# Designing a minibinder for an archaeal CoA pyrophosphatase

A phenylalanine sits beside a proline on a loop of CoA pyrophosphatase from a Nitrososphaeraceae archaeon, and a helical minibinder of 89 residues is modelled against this loop and the surface around it. None of these binders has been made or tested; every structure and binding effect is a prediction.

Target sequence: MLNRSKILSRLTPSLNAITENISDPVPFRLAAVLVIIHYNDETPYIFLTKRSSKITAHANEVSLPGGSFDKVDRSLADTAIRETKEEIGLHFQRSDLIGHLDVVRTLTSNFIIYPFVTLQDRTLVPHILNDEVQDIMDAPLIETLQTIDKDYSHSSFEDAYKFTYRREVIWGATARILKQLYDLLCINHE

Starting binder: MEELVRFLKEHPEAYKVFLEGIQSPLFQLPFKAQEAIEAIMASGGGLSEEEKAEYEALSELNQFKAELYFQVEQAHQKAMRELAKERRQ

Computed backbone of the complex, before any changes:
Amino acid sequence: MLNRSKILSRLTPSLNAITENISDPVPFRLAAVLVIIHYNDETPYIFLTKRSSKITAHANEVSLPGGSFDKVDRSLADTAIRETKEEIGLHFQRSDLIGHLDVVRTLTSNFIIYPFVTLQDRTLVPHILNDEVQDIMDAPLIETLQTIDKDYSHSSFEDAYKFTYRREVIWGATARILKQLYDLLCINHE
Amino acid sequence: MEELVRFLKEHPEAYKVFLEGIQSPLFQLPFKAQEAIEAIMASGGGLSEEEKAEYEALSELNQFKAELYFQVEQAHQKAMRELAKERRQ
């Protein structure tokens, strides 16, 4: 069983420090997402969103709360915090973030995504706040990560992975982020 | 990737120089040109054959630039973690 202290000890050495090293837009598309790990009765959960069927890109995909860098953001950490508040109504400050996982890249939309992490020791109650989000899922973290499998359906490169929660398949950039969590929390843990 | 990680550990100032370079106006110009064409497309305007060819070339160039940034960022992240681990010894 991975209690909060053990998850923190596994994550902390492998997370990247939050810095202010990108203050202006760069000549490519940046995004930030927030990996919200929270506890209910000593079981860790993660919030996932299902993107609206009404958007033009990534419709119906399962993702983490987050979105594109905007000129109003002073950093990518601010992007993650702002988008999370706008999409699911949860309020965080920069001090709630313990770092970020390694960047991932989308191939078709050409985004570079920074996955910031917060670890909360209380139950959180999100709610849908905009029409870009169709659903919010509160998935048991370890059980969801243990569904890891190869993704033969979404071809780009060979070593693509997928995860499953209920009837939803998690793939693409979100799966690449979950793969990092799997490697940190599940390998050598069986 | 391992050679780049080693280089960035040995020359930590190189990352800052890289960031300053990619934020320069000359480095940003092809991305701004691609955005201008995308705005025409979003307004319902058609593209000339010349504009279509330019868009394709700009798209390929900007994908290469994004890949370059991605590789450097990954290497820098790994380099910084390795330096932090070595300091704890």
């Amino acid at each position: 069983m991975l209690n909060r202290s053990k998850i923190l000890s596994r994550l902390t050495p492998s997370l990247n420090a939050i810095t202010e090293n990108i203050s202006d837009p760069v000549p490519f598309r940046l995004a930030a997402v927030l990996v919200i790990i929270h506890y209910n009765d000593e079981t860790p959960y993660i919030f996932l969103t299902k993107r609206s069927s009404k958007i033009t890109a990534h419709a119906n995909e399962v993702s983490l709360p987050g979105g594109s860098f905007d000129k109003v953001d002073r950093s990518l950490a601010d992007t993650a915090i702002r988008e999370t508040k706008e999409e699911i109504g949860l309020h965080f400050q920069r001090s709630d973030l313990i770092g970020h996982l390694d960047v991932v890249r989308t191939l078709t939309s050409n985004f570079i995504i920074y996955p910031f992490v917060t670890l909360q020791d209380r139950t959180l109650v999100p709610h849908i706040l905009n029409d870009e989000v169709q659903d919010i899922m509160d998935a048991p973290l370890i059980e969801t990560l243990q569904t890891i499998d190869k993704d033969y359906s979404h071809s780009s490169f060979e070593d693509a992975y997928k995860f499953t929660y209920r009837r939803e398949v998690i793939w693409g950039a979100t799966a690449r982020i979950l793969k990092q969590l799997y490697d940190l929390l599940c390998i050598n843990h069986e | 990737m391992e050679e780049l990680v080693r280089f960035l550990k040995e020359h930590p100032e190189a990352y800052k120089v890289f960031l300053e370079g990619i934020q320069s106006p000359l480095f940003q110009l092809p991305f701004k040109a691609q955005e201008a064409i995308e705005a025409i497309m979003a307004s319902g305007g058609g593209l000339s054959e010349e504009e279509k060819a330019e868009y394709e070339a700009l798209s390929e160039l900007n994908q290469f630039k994004a890949e370059l940034y991605f590789q450097v960022e990954q290497a820098h992240q790994k380099a910084m973690r390795e330096l932090a681990k070595e300091r704890r010894q």

The binder's second and third helices meet the target's loop around Pro27 and Phe28. Its fourth helix runs from that loop past the target's Asp102 to Arg105 and on to Ser14. Each candidate adds one mutation to the working design, the best binder so far, and is compared with it.

## Leucine in place of Glu35

Does leucine in place of Glu35 weaken the binder? No, it is predicted to bind more strongly. Glu35, on the third helix, has no steady contact with the target, and leucine only grazes the target's Arg29. So little contact hardly explains the gain, though leucine's good fit to helices may contribute. Leu35 joins the working design.

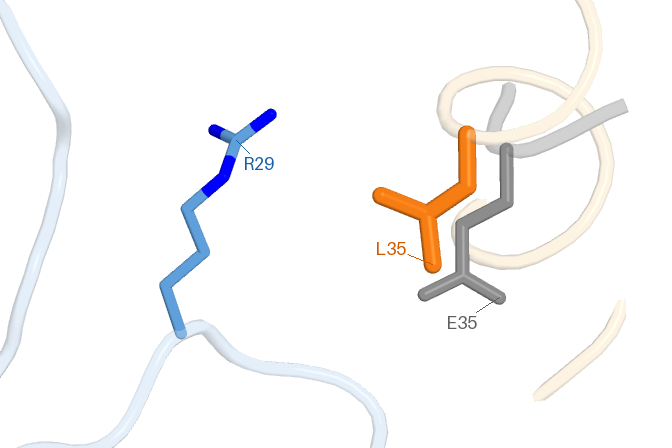
Leucine in place of Glu35 near Arg29, with the old side chain gray, the new one orange and the target blue. In every panel, a dashed line is a polar contact in that particular model; a bond that most other predictions lack is treated as absent in the text.

## Asparagine in place of Lys65

With asparagine in place of Lys65, does binding increase, decrease or stay unchanged? Predicted binding increases. Both side chains merely brush the target's Phe28 from the fourth helix. Elsewhere, the binder's Gln23 gains a hydrogen bond to the backbone of target Pro25, and its Gln77 settles against target Val103, while its Gln28 stops packing against Pro25. The benefit may therefore be indirect. Asn65 is carried forward.

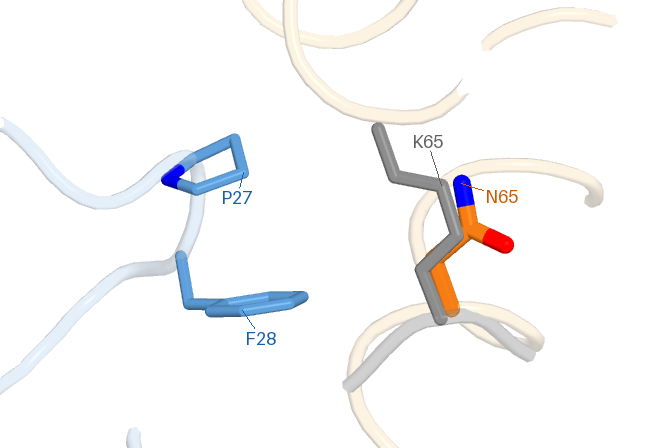
Asparagine in place of Lys65, with the target's Pro27 and Phe28.

## Leucine in place of Phe27

Does the candidate with leucine in place of the binder's Phe27 retain less affinity than the working design? No, its predicted affinity is about the same. The third-helix phenylalanine lies against the target's Pro27 and Phe28, whereas leucine reaches only Pro27. Nonpolar cover for the proline seems sufficient here. The working design keeps Phe27.

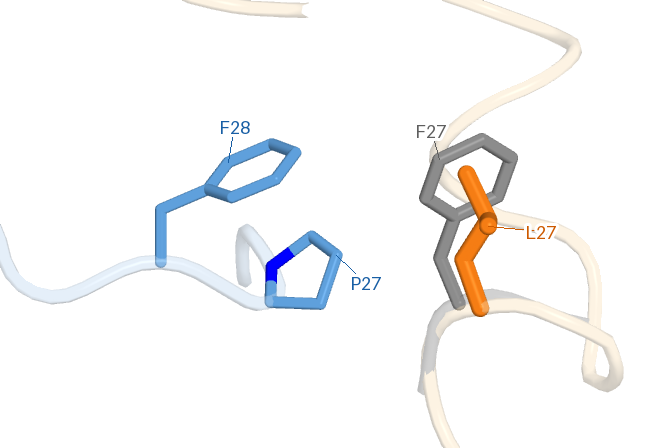
Leucine in place of the binder's Phe27, with the target's Pro27 and Phe28.

## Phenylalanine in place of Arg81

Is it true that phenylalanine in place of Arg81 leaves binding about equal? No, this candidate is predicted to bind far worse. Arg81, late in the fourth helix, rests on the target's Ser14 and forms a salt bridge with Asp102. Phenylalanine lies against Pro13 and Ser14 but cannot pair with an acid, which probably accounts for much of the loss. The binder's Ala66 also gains packing with target Phe28, and its Gln77 loses packing with target Val103. Arg81 stays.

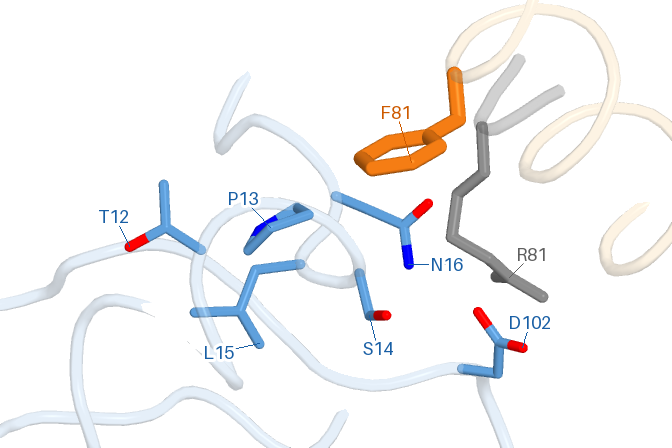
Phenylalanine in place of Arg81, with target residues including Pro13, Ser14 and Asp102.

## Lysine in place of Gln23

Does lysine in place of Gln23 make a weaker binder? No, modelled binding is essentially unchanged. On the second helix, glutamine's hydrogen bond to the target's Pro25 backbone gives way to lysine's packing and salt bridge with Asp24. The binder's Glu67 also stops packing against target Arg105. One polar link appears to substitute for another, and Gln23 is retained.

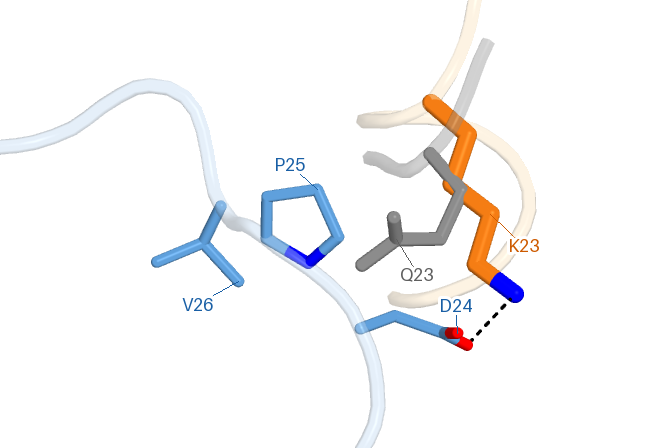
Lysine in place of Gln23, with the target's Asp24, Pro25 and Val26.

## Glutamine in place of Asn65

Does glutamine in place of Asn65 raise binding, lower it or leave it alone? It lowers predicted binding sharply. Glutamine is just one methylene longer and, like asparagine, only skims the target's Phe28. The binder's Ala66 gains packing with Phe28, but its Gln23 loses the bond to target Pro25. Lysine and glutamine at position 65 both lack that bond and both fare worse than asparagine, hinting that this position influences how the binder sits. The contacts do not explain the size of the drop. Asn65 remains.

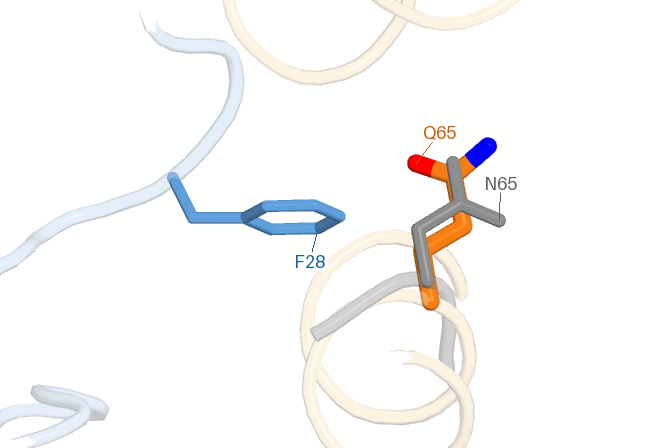
Glutamine in place of Asn65, beside the target's Phe28.

## Alanine in place of Phe70

Is less affinity retained with alanine in place of Phe70? Yes, the prediction is for less. From the fourth helix, the ring covers the target's Val103, Val104, Arg105 and Ile112, while alanine scarcely reaches Val103. The binder's Gln74 gains a hydrogen bond to the Val103 backbone as Gln77 stops packing there. That exchange apparently cannot replace a broad nonpolar contact, and Phe70 is kept.

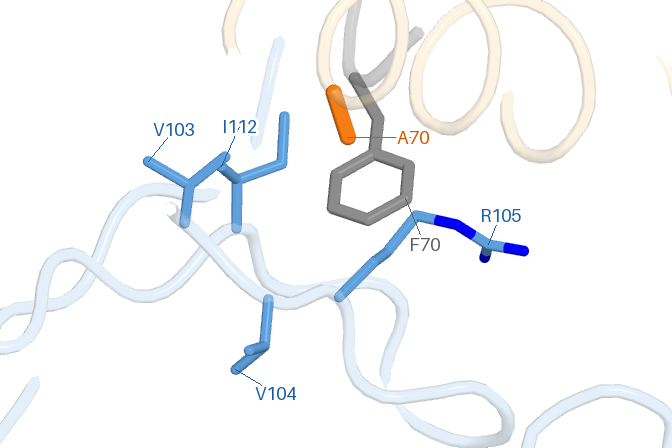
Alanine in place of Phe70, with the target's Val103, Val104, Arg105 and Ile112.

## Glutamate in place of Gln63

Do the working design and the candidate with glutamate in place of Gln63 bind about equally? Yes, in the prediction they do. Gln63, on the fourth helix, hydrogen-bonds through its backbone to the target's Arg105. Glutamate makes only glancing contact with Arg105 and Asn110, and the binder's Glu67 loses its packing against Arg105. An acid near an arginine need not form a salt bridge, and none appears at this position. Gln63 stays.

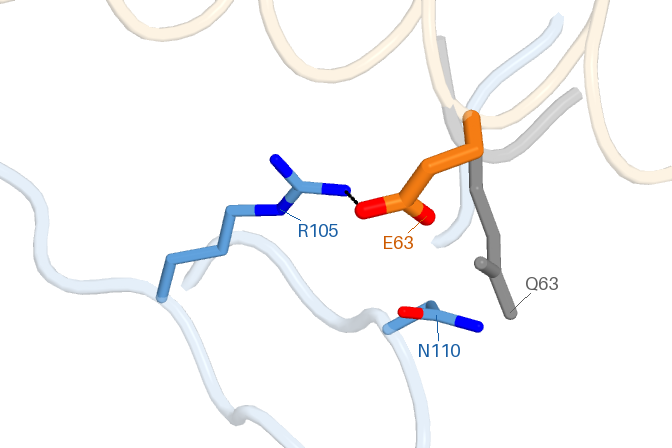
Glutamate in place of Gln63, with the target's Arg105 and Asn110.

## Proline in place of Tyr69

Does proline in place of Tyr69 weaken binding? Yes, predicted binding is much weaker. Tyr69 packs against the target's Phe28 and Ile112 and hydrogen-bonds to Tyr114; proline meets only Pro27 and Phe28. The binder's Ala66 and Phe70 gain contact with Phe28, while its Ile22, Gln23 and Gln28 each lose a contact with that target loop. Proline lacks the amide hydrogen a helix needs, so it likely distorts the fourth helix as well as removing an aromatic ring. Tyr69 is retained.

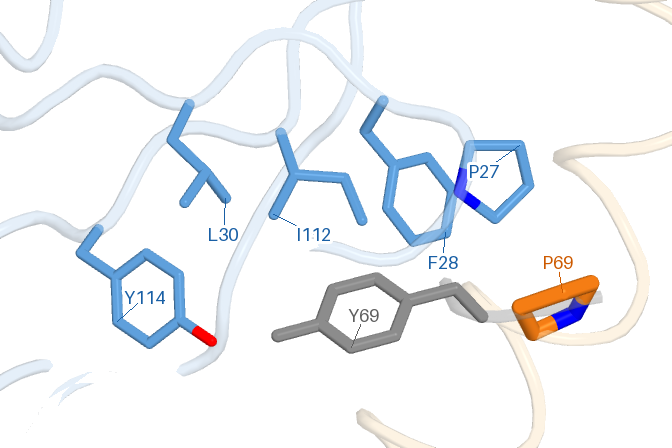
Proline in place of Tyr69, with target residues including Phe28, Ile112 and Tyr114.

## Methionine in place of Phe31

Is binding increased, decreased or unchanged by methionine in place of Phe31? It is predicted to decrease. This third-helix ring lies against the target's Pro27, Phe28 and Arg29. Methionine misses Phe28, and the binder's Phe27 loses its packing with target Pro27. A flexible chain seems to suit this patch less well than a flat ring. Phe31 remains.

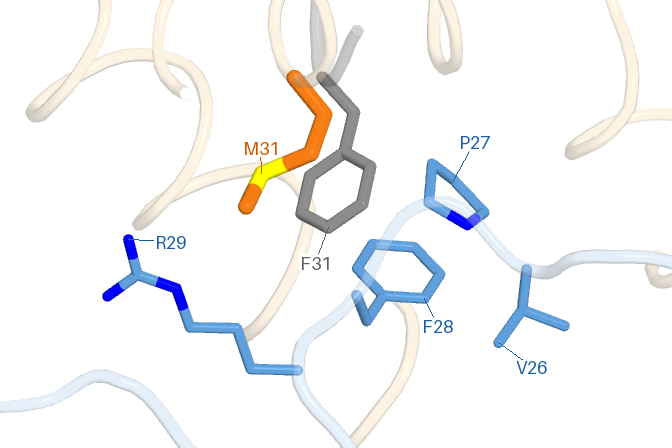
Methionine in place of Phe31, with the target's Val26, Pro27, Phe28 and Arg29.

## Glycine in place of Gln77

Does the candidate with glycine in place of Gln77 hold less affinity? No, it is expected to hold more. Gln77, on the fourth helix, packs against the target's Asn16 and Val103 and hydrogen-bonds to the Val103 backbone. Glycine just grazes Asn16, and the binder's Gln74 takes over the bond to Val103. Glycine usually destabilizes helices, but removing the side chain may relieve crowding here. Gly77 enters the working design.

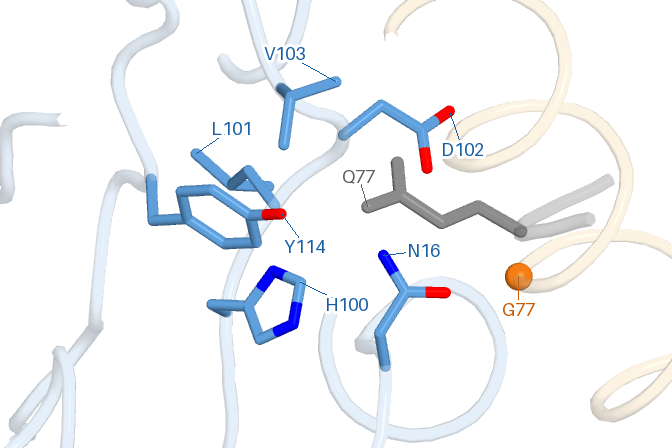
Glycine in place of Gln77, with target residues including Asn16, Asp102 and Val103.

## Histidine in place of Phe31

Is binding about equal with histidine in place of Phe31? Yes, the two are predicted to be comparable. Histidine gives up packing with the target's Arg29, keeps it with Pro27 and Phe28, and adds a hydrogen bond to the Pro27 backbone. Taken with the methionine result, this suggests that a ring reaching Phe28 matters more than a wholly nonpolar side chain. The working design keeps Phe31.

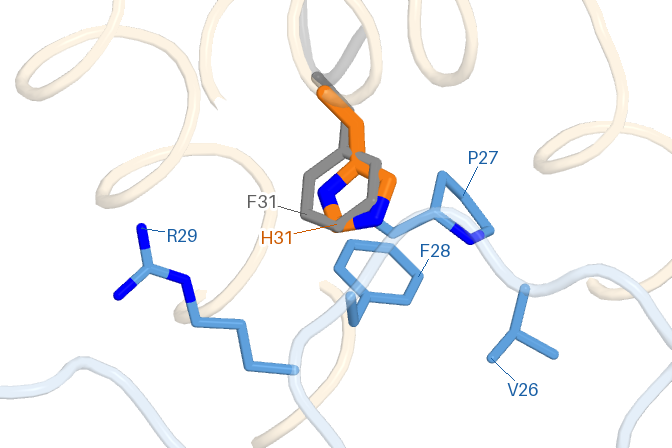
Histidine in place of Phe31, with the target's Val26, Pro27, Phe28 and Arg29.

## Aspartate in place of Gln63

Does aspartate in place of Gln63 give a weaker binder? No, computed binding is about the same. In the current working design, Gln63 only brushes the target's Arg105 and Asn110. Aspartate hydrogen-bonds to Asn110 and, through its own backbone, to Arg105. Since neither acid changes the outcome, bonds at this position seem to add little. Gln63 stays.

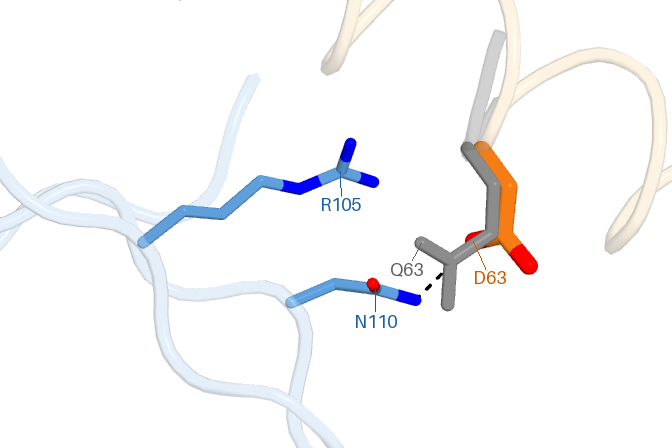
Aspartate in place of Gln63, with the target's Arg105 and Asn110.

## Tyrosine in place of Glu38

Does binding rise, fall or hold steady with tyrosine in place of Glu38? Predicted binding falls steeply. Glu38, on the third helix, forms a salt bridge with the target's Arg29. Tyrosine finds no lasting contact, and the binder's Phe31 also stops packing against Arg29. The acid probably both offsets the arginine's charge and holds it beside that ring. Glu38 is kept.

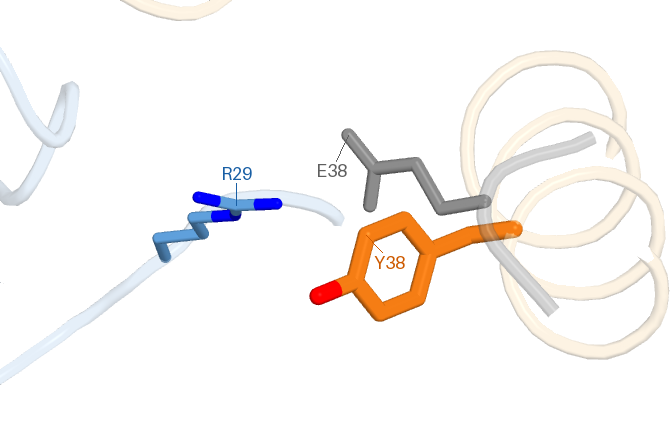
Tyrosine in place of Glu38, near the target's Arg29.

## Lysine in place of Arg81

Does lysine in place of Arg81 leave the binder with less affinity? No, it retains about the same predicted affinity. Lysine preserves the salt bridge with the target's Asp102 and the packing against Ser14, and trades arginine's current hydrogen bond with Asn16 for one to the Ser14 backbone. The binder's Glu73 also gains packing with target Tyr114. Set beside phenylalanine, this points to positive charge as the feature that counts. Arg81 remains.

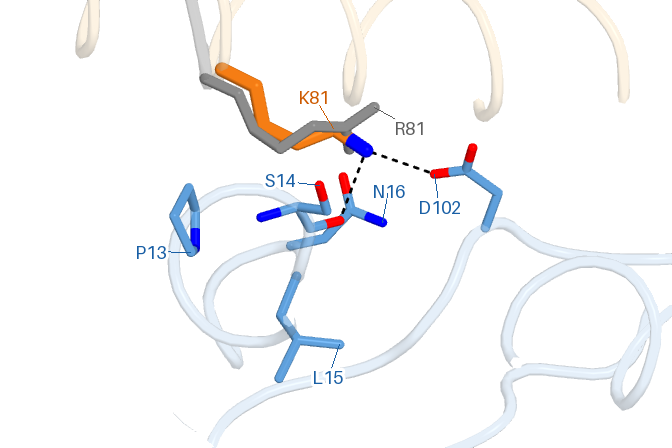
Lysine in place of Arg81, with target residues including Ser14, Asn16 and Asp102.

## Tryptophan in place of Tyr69

Is it true that tryptophan in place of Tyr69 binds about as well? Yes, according to the prediction. Tryptophan stays against the target's Phe28 but loses the Ile112 packing and the hydrogen bond to Tyr114, against which the binder's Glu73 now packs. Those losses appear tolerable, so proline's penalty more likely reflects a disturbed helix or the missing aromatic ring. Tyr69 stays.

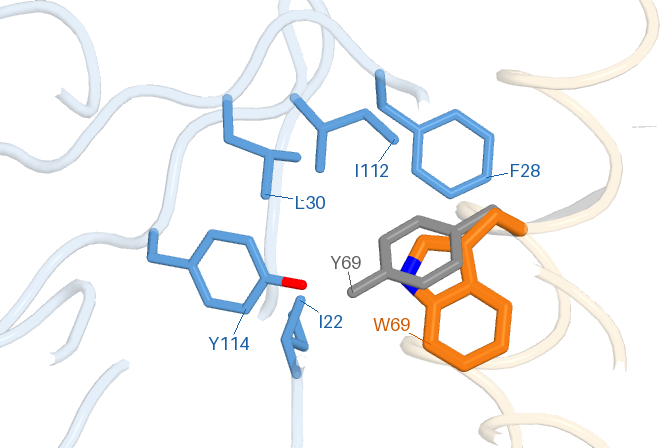
Tryptophan in place of Tyr69, with target residues including Phe28, Ile112 and Tyr114.

## Valine in place of Gln28

Does valine in place of the binder's Gln28 weaken binding? No, predicted binding is effectively unchanged. Both side chains rest against the target's Pro27 from the third helix, but only glutamine hydrogen-bonds to the Pro25 backbone. That bond seems dispensable, and the working design keeps Gln28.

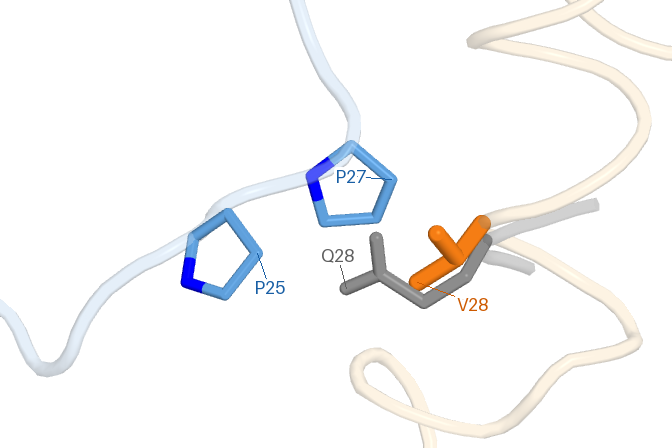
Valine in place of the binder's Gln28, with the target's Pro25 and Pro27.

## The resulting design

The best design carries leucine in place of Glu35, asparagine in place of Lys65 and glycine in place of Gln77. It is predicted to bind far better than the starting binder, and its interface is modelled with confidence.

Final binder: MEELVRFLKEHPEAYKVFLEGIQSPLFQLPFKAQLAIEAIMASGGGLSEEEKAEYEALSELNQFNAELYFQVEQAHGKAMRELAKERRQ

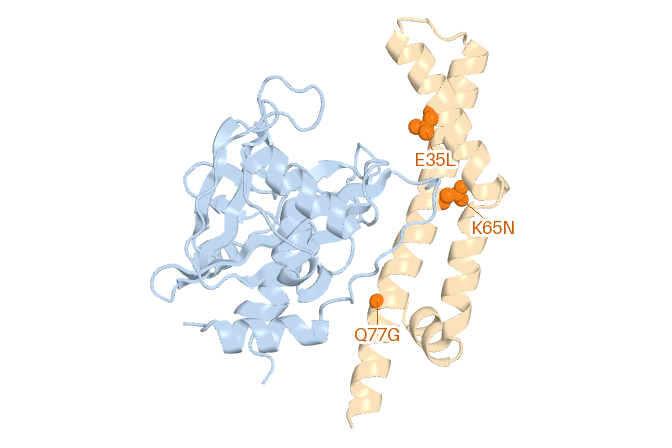
The final complex, with the target pale blue, the binder pale orange and the side chains that differ from the start as orange spheres.

## What this target wants

The predictions favor aromatic rings around the target's Pro27 and Phe28: phenylalanine or histidine at binder position 31, and tyrosine or tryptophan at 69. They also favor a large nonpolar side chain at binder position 70, covering the target's Val103 to Arg105. Salt bridges flank this packing, calling for glutamate at binder position 38 opposite Arg29, and arginine or lysine at 81 opposite Asp102.

Leucine at binder position 35, asparagine at 65 and glycine at 77 each improve predicted binding while making little contact, so their benefit is probably indirect. Binder positions 23, 27, 28 and 63 tolerate the substitutions tried without gaining from them.

The predictions argue against exchanging the charge at binder position 38 or 81 for an aromatic ring, shrinking position 70 to alanine, or placing methionine at 31, glutamine at 65 or proline at 69.